Mutations at the interface between an antibody Fv and a Halanaerobium glutaredoxin

The target is a glutaredoxin from Halanaerobium, a member of a family of small thiol-disulfide exchange proteins. The site considered here is a helix rich in lysine and arginine, together with neighbouring loops that carry glutamates and aliphatic side chains.

Target sequence: MSLIGKIKNMINQKKIIYSSEVCSDCQLAEKFFKNNKIDIEIKHIENQENRKELKKRHGKVLVPTIILGNDKFIGFEQNKDMIKKKLNL

Starting Fv: VH: QVQLQQSGAELVKPGASVKLSCKASGYTFTILFIYWVKQRPGQGLEWIGEIYPGRGTTNFNEKFKSKATLTVDKSSSTAYMQLSSLTSEDSAVYYCTRDFTSDYWGQGTLVTVSA VL: DIQMTQSPASLSVSVGETVTITCRASENIGDELAWYQQKQGKSPQLLVYAADNLADGVPSRFSGSGSGTQYSLKINSLQSEDFGSYYCQHYKKNPLTFGGGTKLEIK

This is the structural model for those sequences.
Amino acid sequence: MSLIGKIKNMINQKKIIYSSEVCSDCQLAEKFFKNNKIDIEIKHIENQENRKELKKRHGKVLVPTIILGNDKFIGFEQNKDMIKKKLNL
Amino acid sequence: QVQLQQSGAELVKPGASVKLSCKASGYTFTILFIYWVKQRPGQGLEWIGEIYPGRGTTNFNEKFKSKATLTVDKSSSTAYMQLSSLTSEDSAVYYCTRDFTSDYWGQGTLVTVSA
Amino acid sequence: DIQMTQSPASLSVSVGETVTITCRASENIGDELAWYQQKQGKSPQLLVYAADNLADGVPSRFSGSGSGTQYSLKINSLQSEDFGSYYCQHYKKNPLTFGGGTKLEIK
């Protein structure tokens, strides 16, 4: 696999959720990913560094913000069908 | 629209306390920090502290730790700052803002401490 | 505490000119710096975050730059609505601190 192909593969496998302990939509998303055995990095915005990262990379500190490869979803329940499709579920 | 609506101007005597309010609307109040900022007339800005409404946890600028108390009422989406033992140095406009980049500001509350 | 030293304290300029305001941090703050505009009698408003990211709705004539300890806000082709006070602020660690401000006045 070429270096460019390896970089593209890593991007396509990137799964991150910016989440909050006090956000019900976030908790539904975390439960959904756990129940479907999706390996996703959970970044809680109660941690200031995760808030800074979210703002810098995505312009807003909104939760949940779900990154699946090159796709970004703001909100879980309103995007659930598209998220399922992206994950082949 | 995101709004932070602050309570009206206060005229108070030295040694008294005052409680300022900041009502949030247009977003989920519990998930973002509320910051408080002081501005004396014709002067710069000072960060007082922060509160996380979801948990009620606070952090303060050490300068204000004994001066300010921060609380929230989640049911009314309102943050409060109480300033105690007021002196003339506390005469200022006080702002509430949203989160560490302060992307939304309240309109400010003028506090005047006068004998 | 991290000190923010802002210059100039005031500046008289004409509409259409280009202005640069500078801010120096007493220690490395990376890109964790914001710029605010405060018009007379109004609340401050966010212009720039992360040193060089324009906040939503901010005209492209504004730009931020810098890293480490040295930062600049540039206003190209100054407009009449741009007069007011400007503040830098770091958010590297608590306490957050502001620069002393720059008052931009009509010449």
């Amino acid at each position: 696999m070429s270096l460019i192909g390896k970089i593209k593969n890593m991007i396509n496998q990137k799964k991150i959720i910016y989440s909050s302990e006090v956000c019900s939509d976030c908790q539904l998303a975390e439960k959904f990913f756990k129940n479907n055995k999706i390996d996703i990095e959970i970044k809680h915005i109660e941690n200031q560094e995760n808030r800074k990262e979210l703002k810098k990379r995505h312009g807003k500190v909104l939760v949940p913000t779900i990154i699946l490869g090159n796709d970004k979803f703001i909100g879980f329940e309103q995007n659930k069908d598209m998220i399922k499709k992206k994950l082949n579920l | 629209q995101v709004q932070l609506q602050q309570s009206g101007a206060e005229l108070v005597k030295p040694g008294a306390s005052v409680k300022l309010s900041c009502k949030a609307s247009g977003y989920t109040f519990t998930i973002l920090f509320i910051y408080w900022v002081k501005q004396r007339p014709g002067q710069g800005l000072e960060w007082i502290g922060e509160i996380y409404p979801g948990r009620g946890t606070t952090n303060f600028n050490e300068k204000f730790k004994s001066k300010a108390t921060l609380t929230v009422d989640k049911s009314s989406s309102t943050a409060y700052m109480q300033l105690s033992s007021l002196t003339s140095e506390d005469s200022a406009v006080y702002y509430c803002t949203r989160d560490f980049t302060s992307d939304y500001w309240g309109q400010g509350t003028l506090v005047t401490v006068s004998a | 505490d991290i000190q923010m030293t802002q210059s100039p304290a005031s500046l008289s300029v004409s509409v259409g000119e280009t202005v640069t305001i500078t801010c120096r941090a007493s220690e490395n703050i990376g890109d964790e710096l914001a710029w605010y505009q405060q018009k007379q009698g109004k609340s401050p408003q966010l212009l720039v975050y992360a040193a060089d990211n324009l906040a939503d709705g901010v005209p492209s004539r504004f730009s931020g730059s810098g890293s480490g300890t040295q930062y600049s806000l540039k206003i190209n082709s100054l407009q009449s609505e741009d007069f007011g006070s400007y503040y830098c602020q770091h958010y590297k660690k608590n306490p957050l601190t502001f620069g002393g401000g720059t008052k931009l006045e009509i010449k």

Binder residues carry the prefix H: for the heavy chain or L: for the light chain, and residues without a prefix belong to the target. Numbering is sequential along each chain and follows no antibody scheme. Every structure and every effect on binding described here is computed rather than measured. The starting Fv is the first lead, and each design is made from the current lead and compared with it.

The first design combines H:Y52R, L:Y49M and L:Y91F. H:Tyr52 hydrogen bonds to Ser20 and Glu46, the framework residue L:Tyr49 rests against Lys55, and L:Tyr91 meets Lys52 through packing and a backbone hydrogen bond. Predicted affinity decreases sharply, and the mutations are discarded. No reliable bound arrangement emerges, so the loss cannot be traced to any one tyrosine.

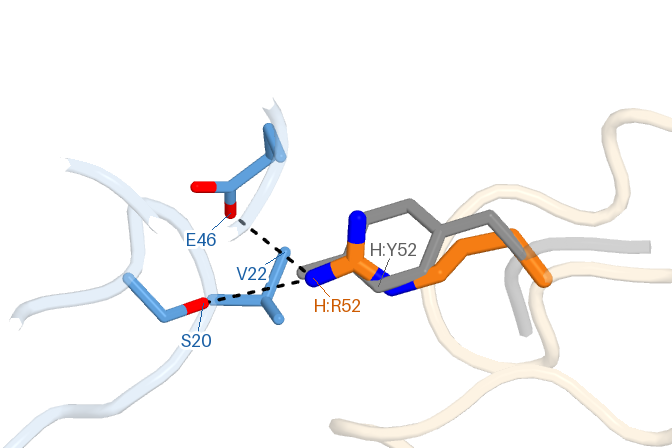
H:Y52R is shown near Ser20, Val22 and Glu46, with the old side chain in gray, the new one in orange and target residues in blue. In every panel, a dashed line is a polar contact in that particular model; the text follows the consensus of the predictions, so the two can differ.

The second design joins H:Y52R to H:L32Y and L:D31N. In the current lead H:Leu32 touches Val61, and L:Asp31 forms a salt bridge with Lys56. The set is predicted to destabilize the complex severely. Its contacts cannot be assigned, but the mutation shared with the first design suggests that arginine is a poor substitute for H:Tyr52, despite the nearby Glu46.

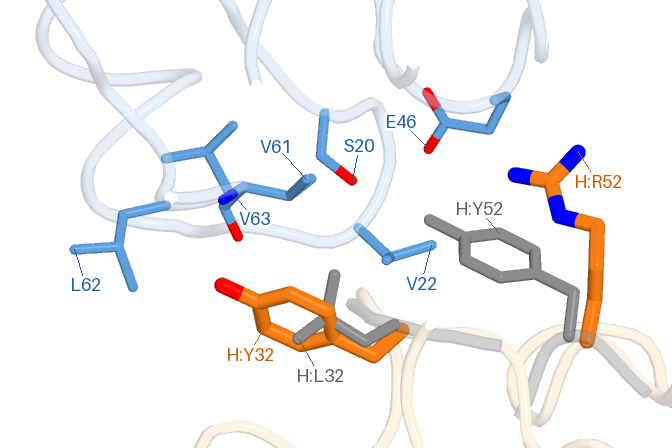
H:Y52R and H:L32Y are overlaid on the lead's pose near Ser20, Glu46 and Val61.

The third design carries H:Y35R, H:D103Y and L:K92L. H:Tyr35 grazes Gln48 and Arg51, H:Asp103 just reaches Lys55, and L:Lys92 has a backbone hydrogen bond with Lys52. The predicted effect is strongly negative, and the placement of the Fv is uncertain. Adding an arginine and removing an aspartate may be unfavorable opposite a positively charged helix.

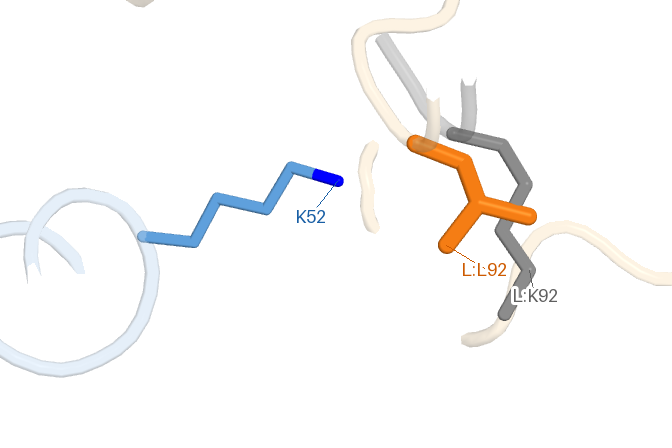
L:K92L is overlaid on the lead's pose beside Lys52.

H:T30V and L:N53I alter two peripheral residues, H:Thr30 in CDR-H1 and L:Asn53 in CDR-L2, which only brush Val22 and Lys56 respectively. The pair is predicted to strengthen binding, and this design becomes the current lead. H:Val30 now packs against Val22 and L:Ile53 against Lys56, while H:Asp103 gains a salt bridge with Lys55. Nonpolar side chains plausibly suit both a valine and the hydrocarbon stem of a lysine, although the two contributions cannot be separated.

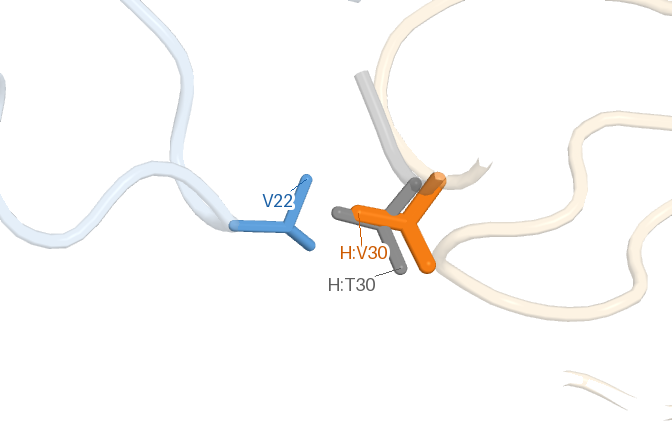
H:T30V is shown beside Val22.

In CDR-H3, H:D99W and H:T101W replace an aspartate paired with Arg51 and a threonine lying against Lys55. The design scores far below the current lead. It has no dependable pose, perhaps because a salt bridge is removed just where two bulky rings must be accommodated.

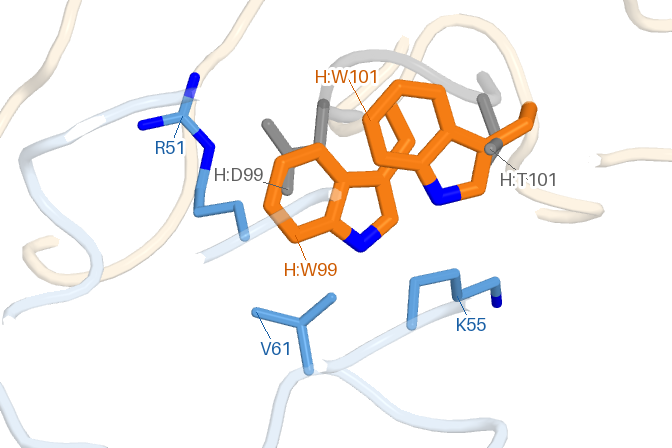
H:D99W and H:T101W are overlaid on the lead's pose near Arg51, Lys55 and Val61.

The next design pairs H:F100P with L:I53Q. The ring of H:Phe100 lies across Arg51, Lys52 and Lys55, and L:Ile53 contacts Lys56. Predicted affinity decreases. H:Pro100 reaches Lys55 and Val61 but gives up Arg51 and Lys52, and L:Gln53 makes no lasting contact, so reduced coverage of the helix is the likely cost.

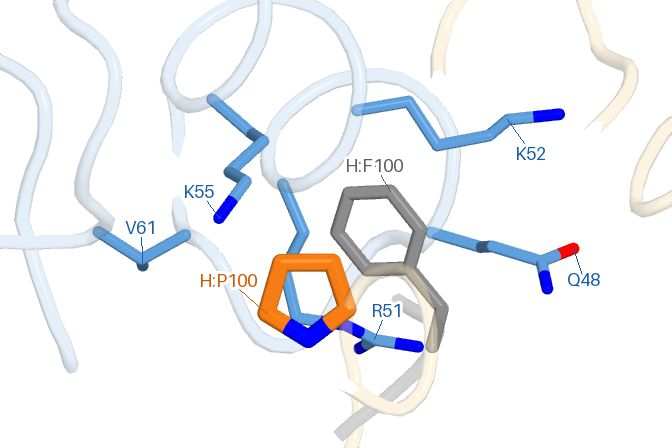
H:F100P is shown with Arg51, Lys52, Lys55 and Val61.

H:L32M and H:R55W change the leucine against Val61 and a CDR-H2 arginine that forms a salt bridge with Glu21. Together they are predicted to stabilize the complex, and both are carried forward. H:Met32 keeps the Val61 contact, while H:Trp55 lies against Glu46. Nearby, H:Ile31 gains packing with Ile45 and a backbone hydrogen bond with Arg51, and H:Phe33 reaches Gln48. A closer fit of CDR-H1 appears to outweigh the lost charge pair.

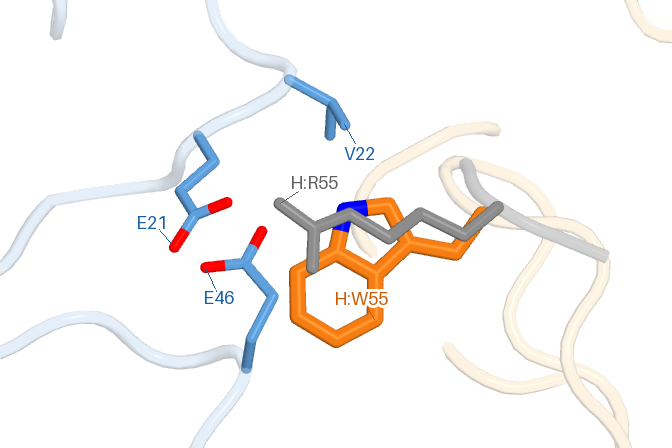
H:R55W is shown with Glu21, Val22 and Glu46.

The eighth design introduces H:I31Y, H:F33E and L:Y91D. H:Ile31 sits against Ile45 and Val63, H:Phe33 against Gln48 and Arg51, and L:Tyr91 against Lys52. The combination is predicted to weaken binding greatly, and no trustworthy geometry results. Acids are apparently not enough to replace these rings, even beside basic residues, though crowding by H:Tyr31 could also be responsible.

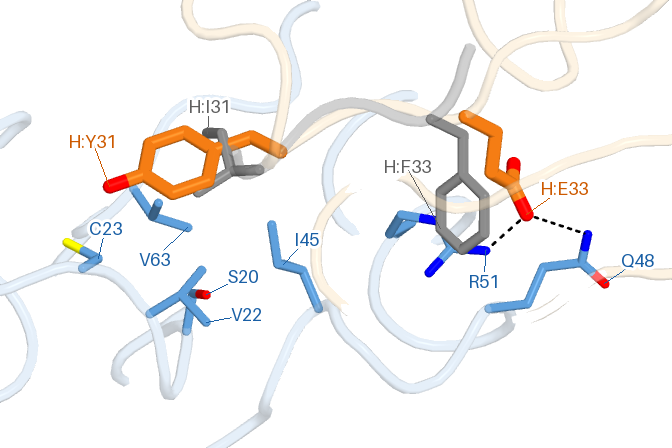
H:I31Y and H:F33E are shown with Ile45, Gln48, Arg51 and Val63.

H:W55R with H:F100P replaces the tryptophan on Glu46 and the phenylalanine spanning Arg51, Lys52 and Lys55. This design scores below the current lead. The Glu21 salt bridge returns and L:Ala50 meets Lys56, but the recent gains at H:Ile31 and H:Phe33 disappear, and proline again covers only Lys55 and Val61. Since H:Met32 is still present, the closer CDR-H1 fit may depend on H:Trp55.

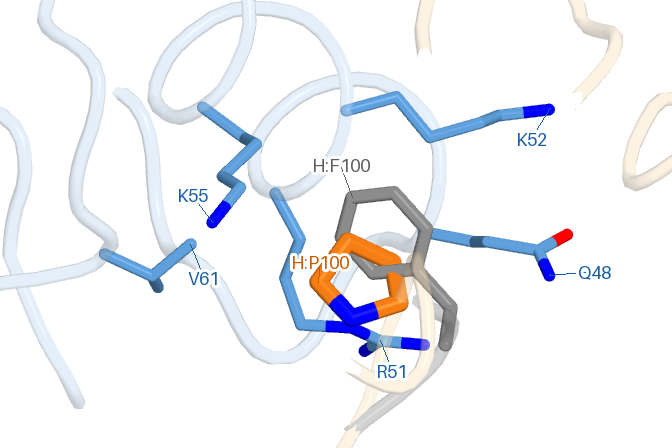
H:F100P is shown among Gln48, Arg51, Lys52, Lys55 and Val61.

On the light chain, L:I53N and L:Y91R replace an isoleucine that now only skims Lys56 and the tyrosine against Lys52. The predicted effect is negative and large. The new contacts are unresolved, but repulsion between L:Arg91 and Lys52, along with the loss of ring packing, is a reasonable explanation.

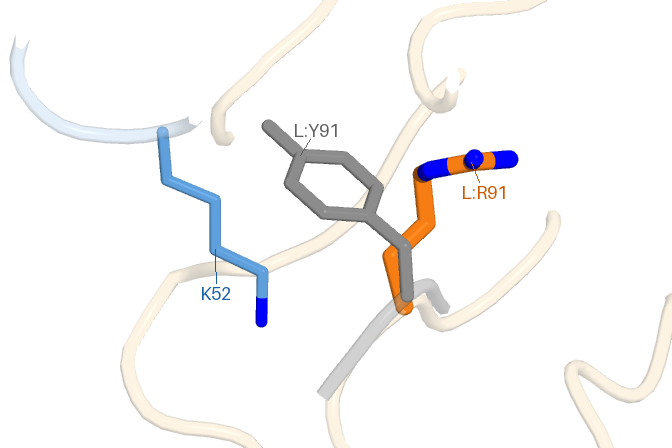
L:Y91R is overlaid on the lead's pose beside Lys52.

The eleventh design combines H:Y35L, H:T101D and L:A50W. In the current lead H:Tyr35 and H:Thr101 make only marginal contact with Gln48 and Lys55 respectively, and L:Ala50 has no consistent partner. Predicted affinity increases, and all three mutations pass into the current lead. H:Asp101 forms a salt bridge with Lys55, and L:Trp50 lies against Lys52 and Lys56 while hydrogen bonding to the Lys52 backbone. H:Leu35 makes no regular contact, and L:Asp31 loses its salt bridge with Lys56. The added charge pair and aromatic surface probably more than repay that loss.

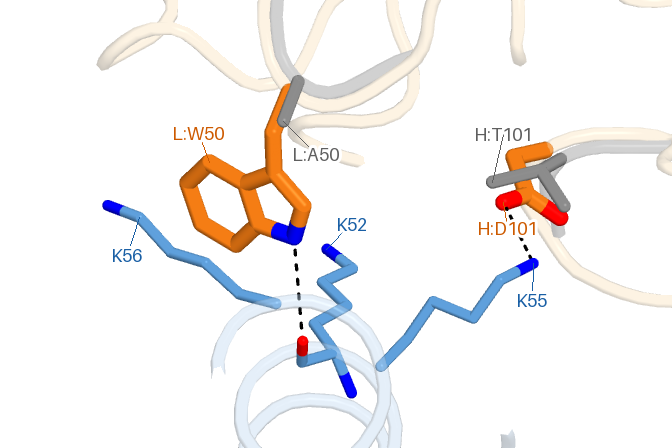
L:A50W and H:T101D are shown with Lys52, Lys55 and Lys56.

H:Y52M, H:F100W and L:Y49V alter the tyrosine bonded to Glu46, the phenylalanine across the helix and the tyrosine on Lys55. They are predicted to destabilize the complex markedly. H:Met52 contacts Arg51 in place of Glu46, H:Trp100 keeps Lys52 and Lys55 but not Arg51, and L:Val49 falls out of contact. H:Trp55 gains packing with Val22 and Ile45, but H:Arg98 comes close to the like charge of Lys55. Lost aromatic contacts and this repulsion may both contribute.

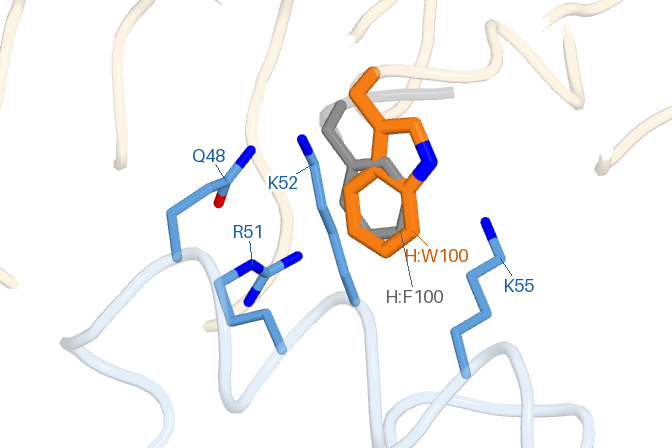
H:F100W is shown with Gln48, Arg51, Lys52 and Lys55.

H:F33P and H:Y52D remove the ring against Gln48 and Arg51 and the ring against Glu46. The design scores well below the current lead, by a large margin. H:Pro33 retains only Arg51, H:Asp52 has no stable partner, and both H:Ile31 and H:Trp55 lose contacts. Aspartate is probably ill suited to facing Glu46, and proline may distort CDR-H1.

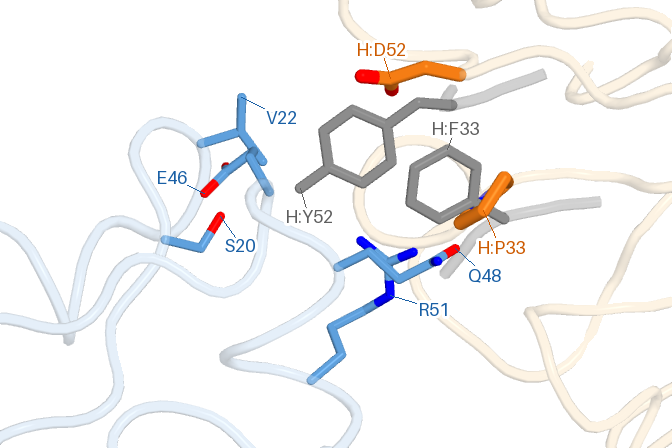
H:Y52D and H:F33P are shown with Glu46, Gln48 and Arg51.

H:D101A and L:W50A shorten the aspartate paired with Lys55 and the tryptophan against Lys52 and Lys56. The pair is predicted to weaken binding. The alanines scarcely reach the helix, H:Ile31 shifts from Ile45 and Val63 to Val22 and Cys23, and H:Asp103 gains a salt bridge with Lys60. Because H:Leu35 remains, the result supports a role for one or both of the removed side chains in the earlier gain.

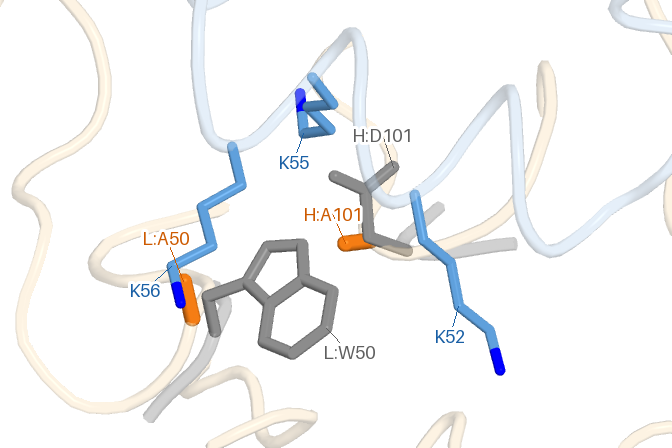
L:W50A and H:D101A are shown with Lys52, Lys55 and Lys56.

The fifteenth design makes H:I31T, H:W55R and H:D101V, at residues that engage Ile45 and Val63, Glu46, and Lys55 respectively. Predicted affinity decreases steeply. H:Thr31 holds only Val63, H:Arg55 pairs with Glu21, and H:Val101 hardly meets Lys55. L:Trp50 also loses its hydrogen bond with Lys52, although L:Lys92 gains one there. The design seems to loosen its hold on the loops and the helix at once.

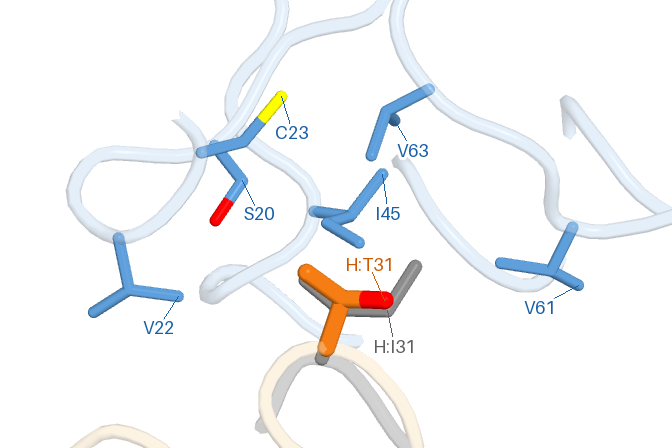
H:I31T is shown with Val22, Ile45, Val61 and Val63.

H:E50D and L:Y49F shorten a glutamate at the edge of Gln48 and remove the hydroxyl from the tyrosine on Lys55. The predicted effect is strongly negative. L:Phe49 still rests on Lys55, H:Asp50 has no persistent contact, and H:Asp99 loses packing with Arg51 as H:Asp101 gains it with Lys55. These modest changes do not explain so large an effect.

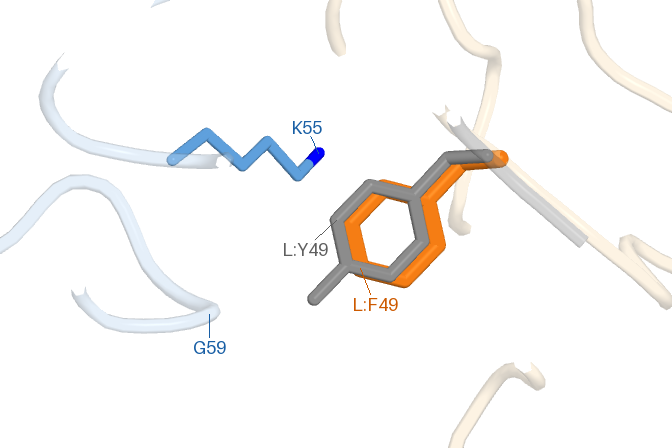
L:Y49F is shown with Lys55 and Gly59.

H:F100S and L:E32Y replace the ring across the helix and a CDR-L1 glutamate that pairs with Lys52 but lies near the like charge of Glu49. They are predicted to weaken binding greatly. L:Tyr32 hydrogen bonds to Glu49 and lies against Lys52, whereas H:Ser100 merely grazes Gln48 and L:Trp50 loses its hydrogen bond. Relief of the repulsion apparently cannot offset losing both the ring and the salt bridge.

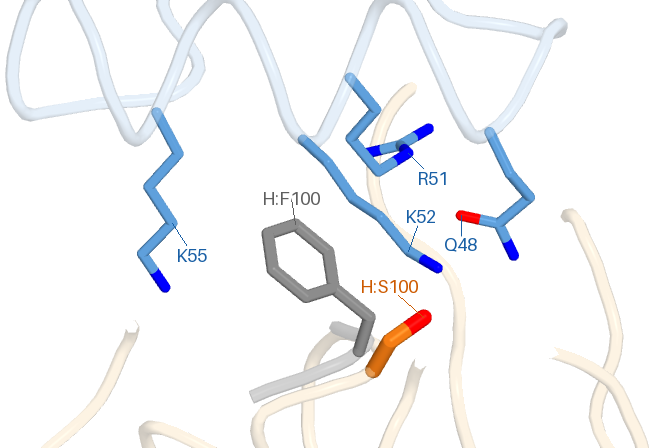
H:F100S is shown with Gln48, Arg51, Lys52 and Lys55.

The best design overall is therefore the eleventh, which carries H:T30V, H:L32M, H:Y35L, H:R55W, H:T101D, L:A50W and L:N53I. It scores far above the starting Fv, and its interface is predicted with confidence.

Final Fv: VH: QVQLQQSGAELVKPGASVKLSCKASGYTFVIMFILWVKQRPGQGLEWIGEIYPGWGTTNFNEKFKSKATLTVDKSSSTAYMQLSSLTSEDSAVYYCTRDFDSDYWGQGTLVTVSA VL: DIQMTQSPASLSVSVGETVTITCRASENIGDELAWYQQKQGKSPQLLVYWADILADGVPSRFSGSGSGTQYSLKINSLQSEDFGSYYCQHYKKNPLTFGGGTKLEIK

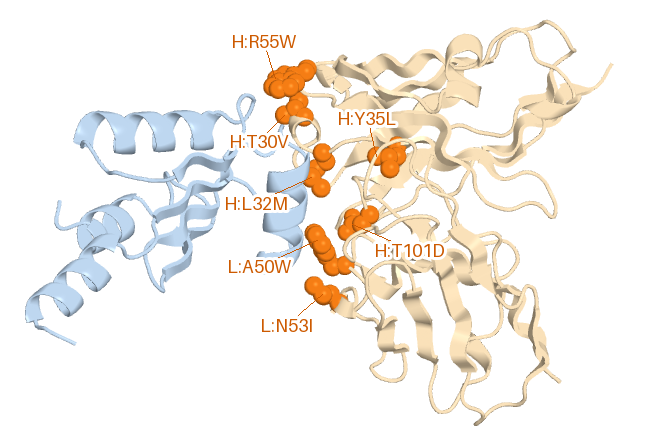
The final complex is shown with the target in pale blue, the binder in pale orange and the side chains that differ from the start as orange spheres.

The predictions favor a binder that meets the basic helix with both acids and aromatic rings. H:Asp99 pairs with Arg51, H:Asp101 and H:Asp103 with Lys55, L:Glu32 with Lys52, and L:Asp56 with Lys60 in the adjoining loop. H:Phe33, H:Phe100, L:Tyr49, L:Trp50 and L:Tyr91 cover the long side chains of the helix, with L:Ile53 alongside on Lys56. At the target's loops, the favored side chains are nonpolar ones at H:Val30, H:Ile31 and H:Met32, facing Val22, Ile45, Val61 and Val63, and aromatic ones at H:Tyr52 and H:Trp55, facing Glu46.

The predictions disfavor designs that replace H:Tyr52, H:Phe100, L:Tyr49 or L:Tyr91, even with another ring where that is tried, as well as those that remove the CDR-H3 acids or add positive charge opposite the helix. Because every design changes several residues, these preferences are inferences from combinations. Taken together, they favor keeping the central rings and acids while adding packing or complementary charge at positions that only just reach the target.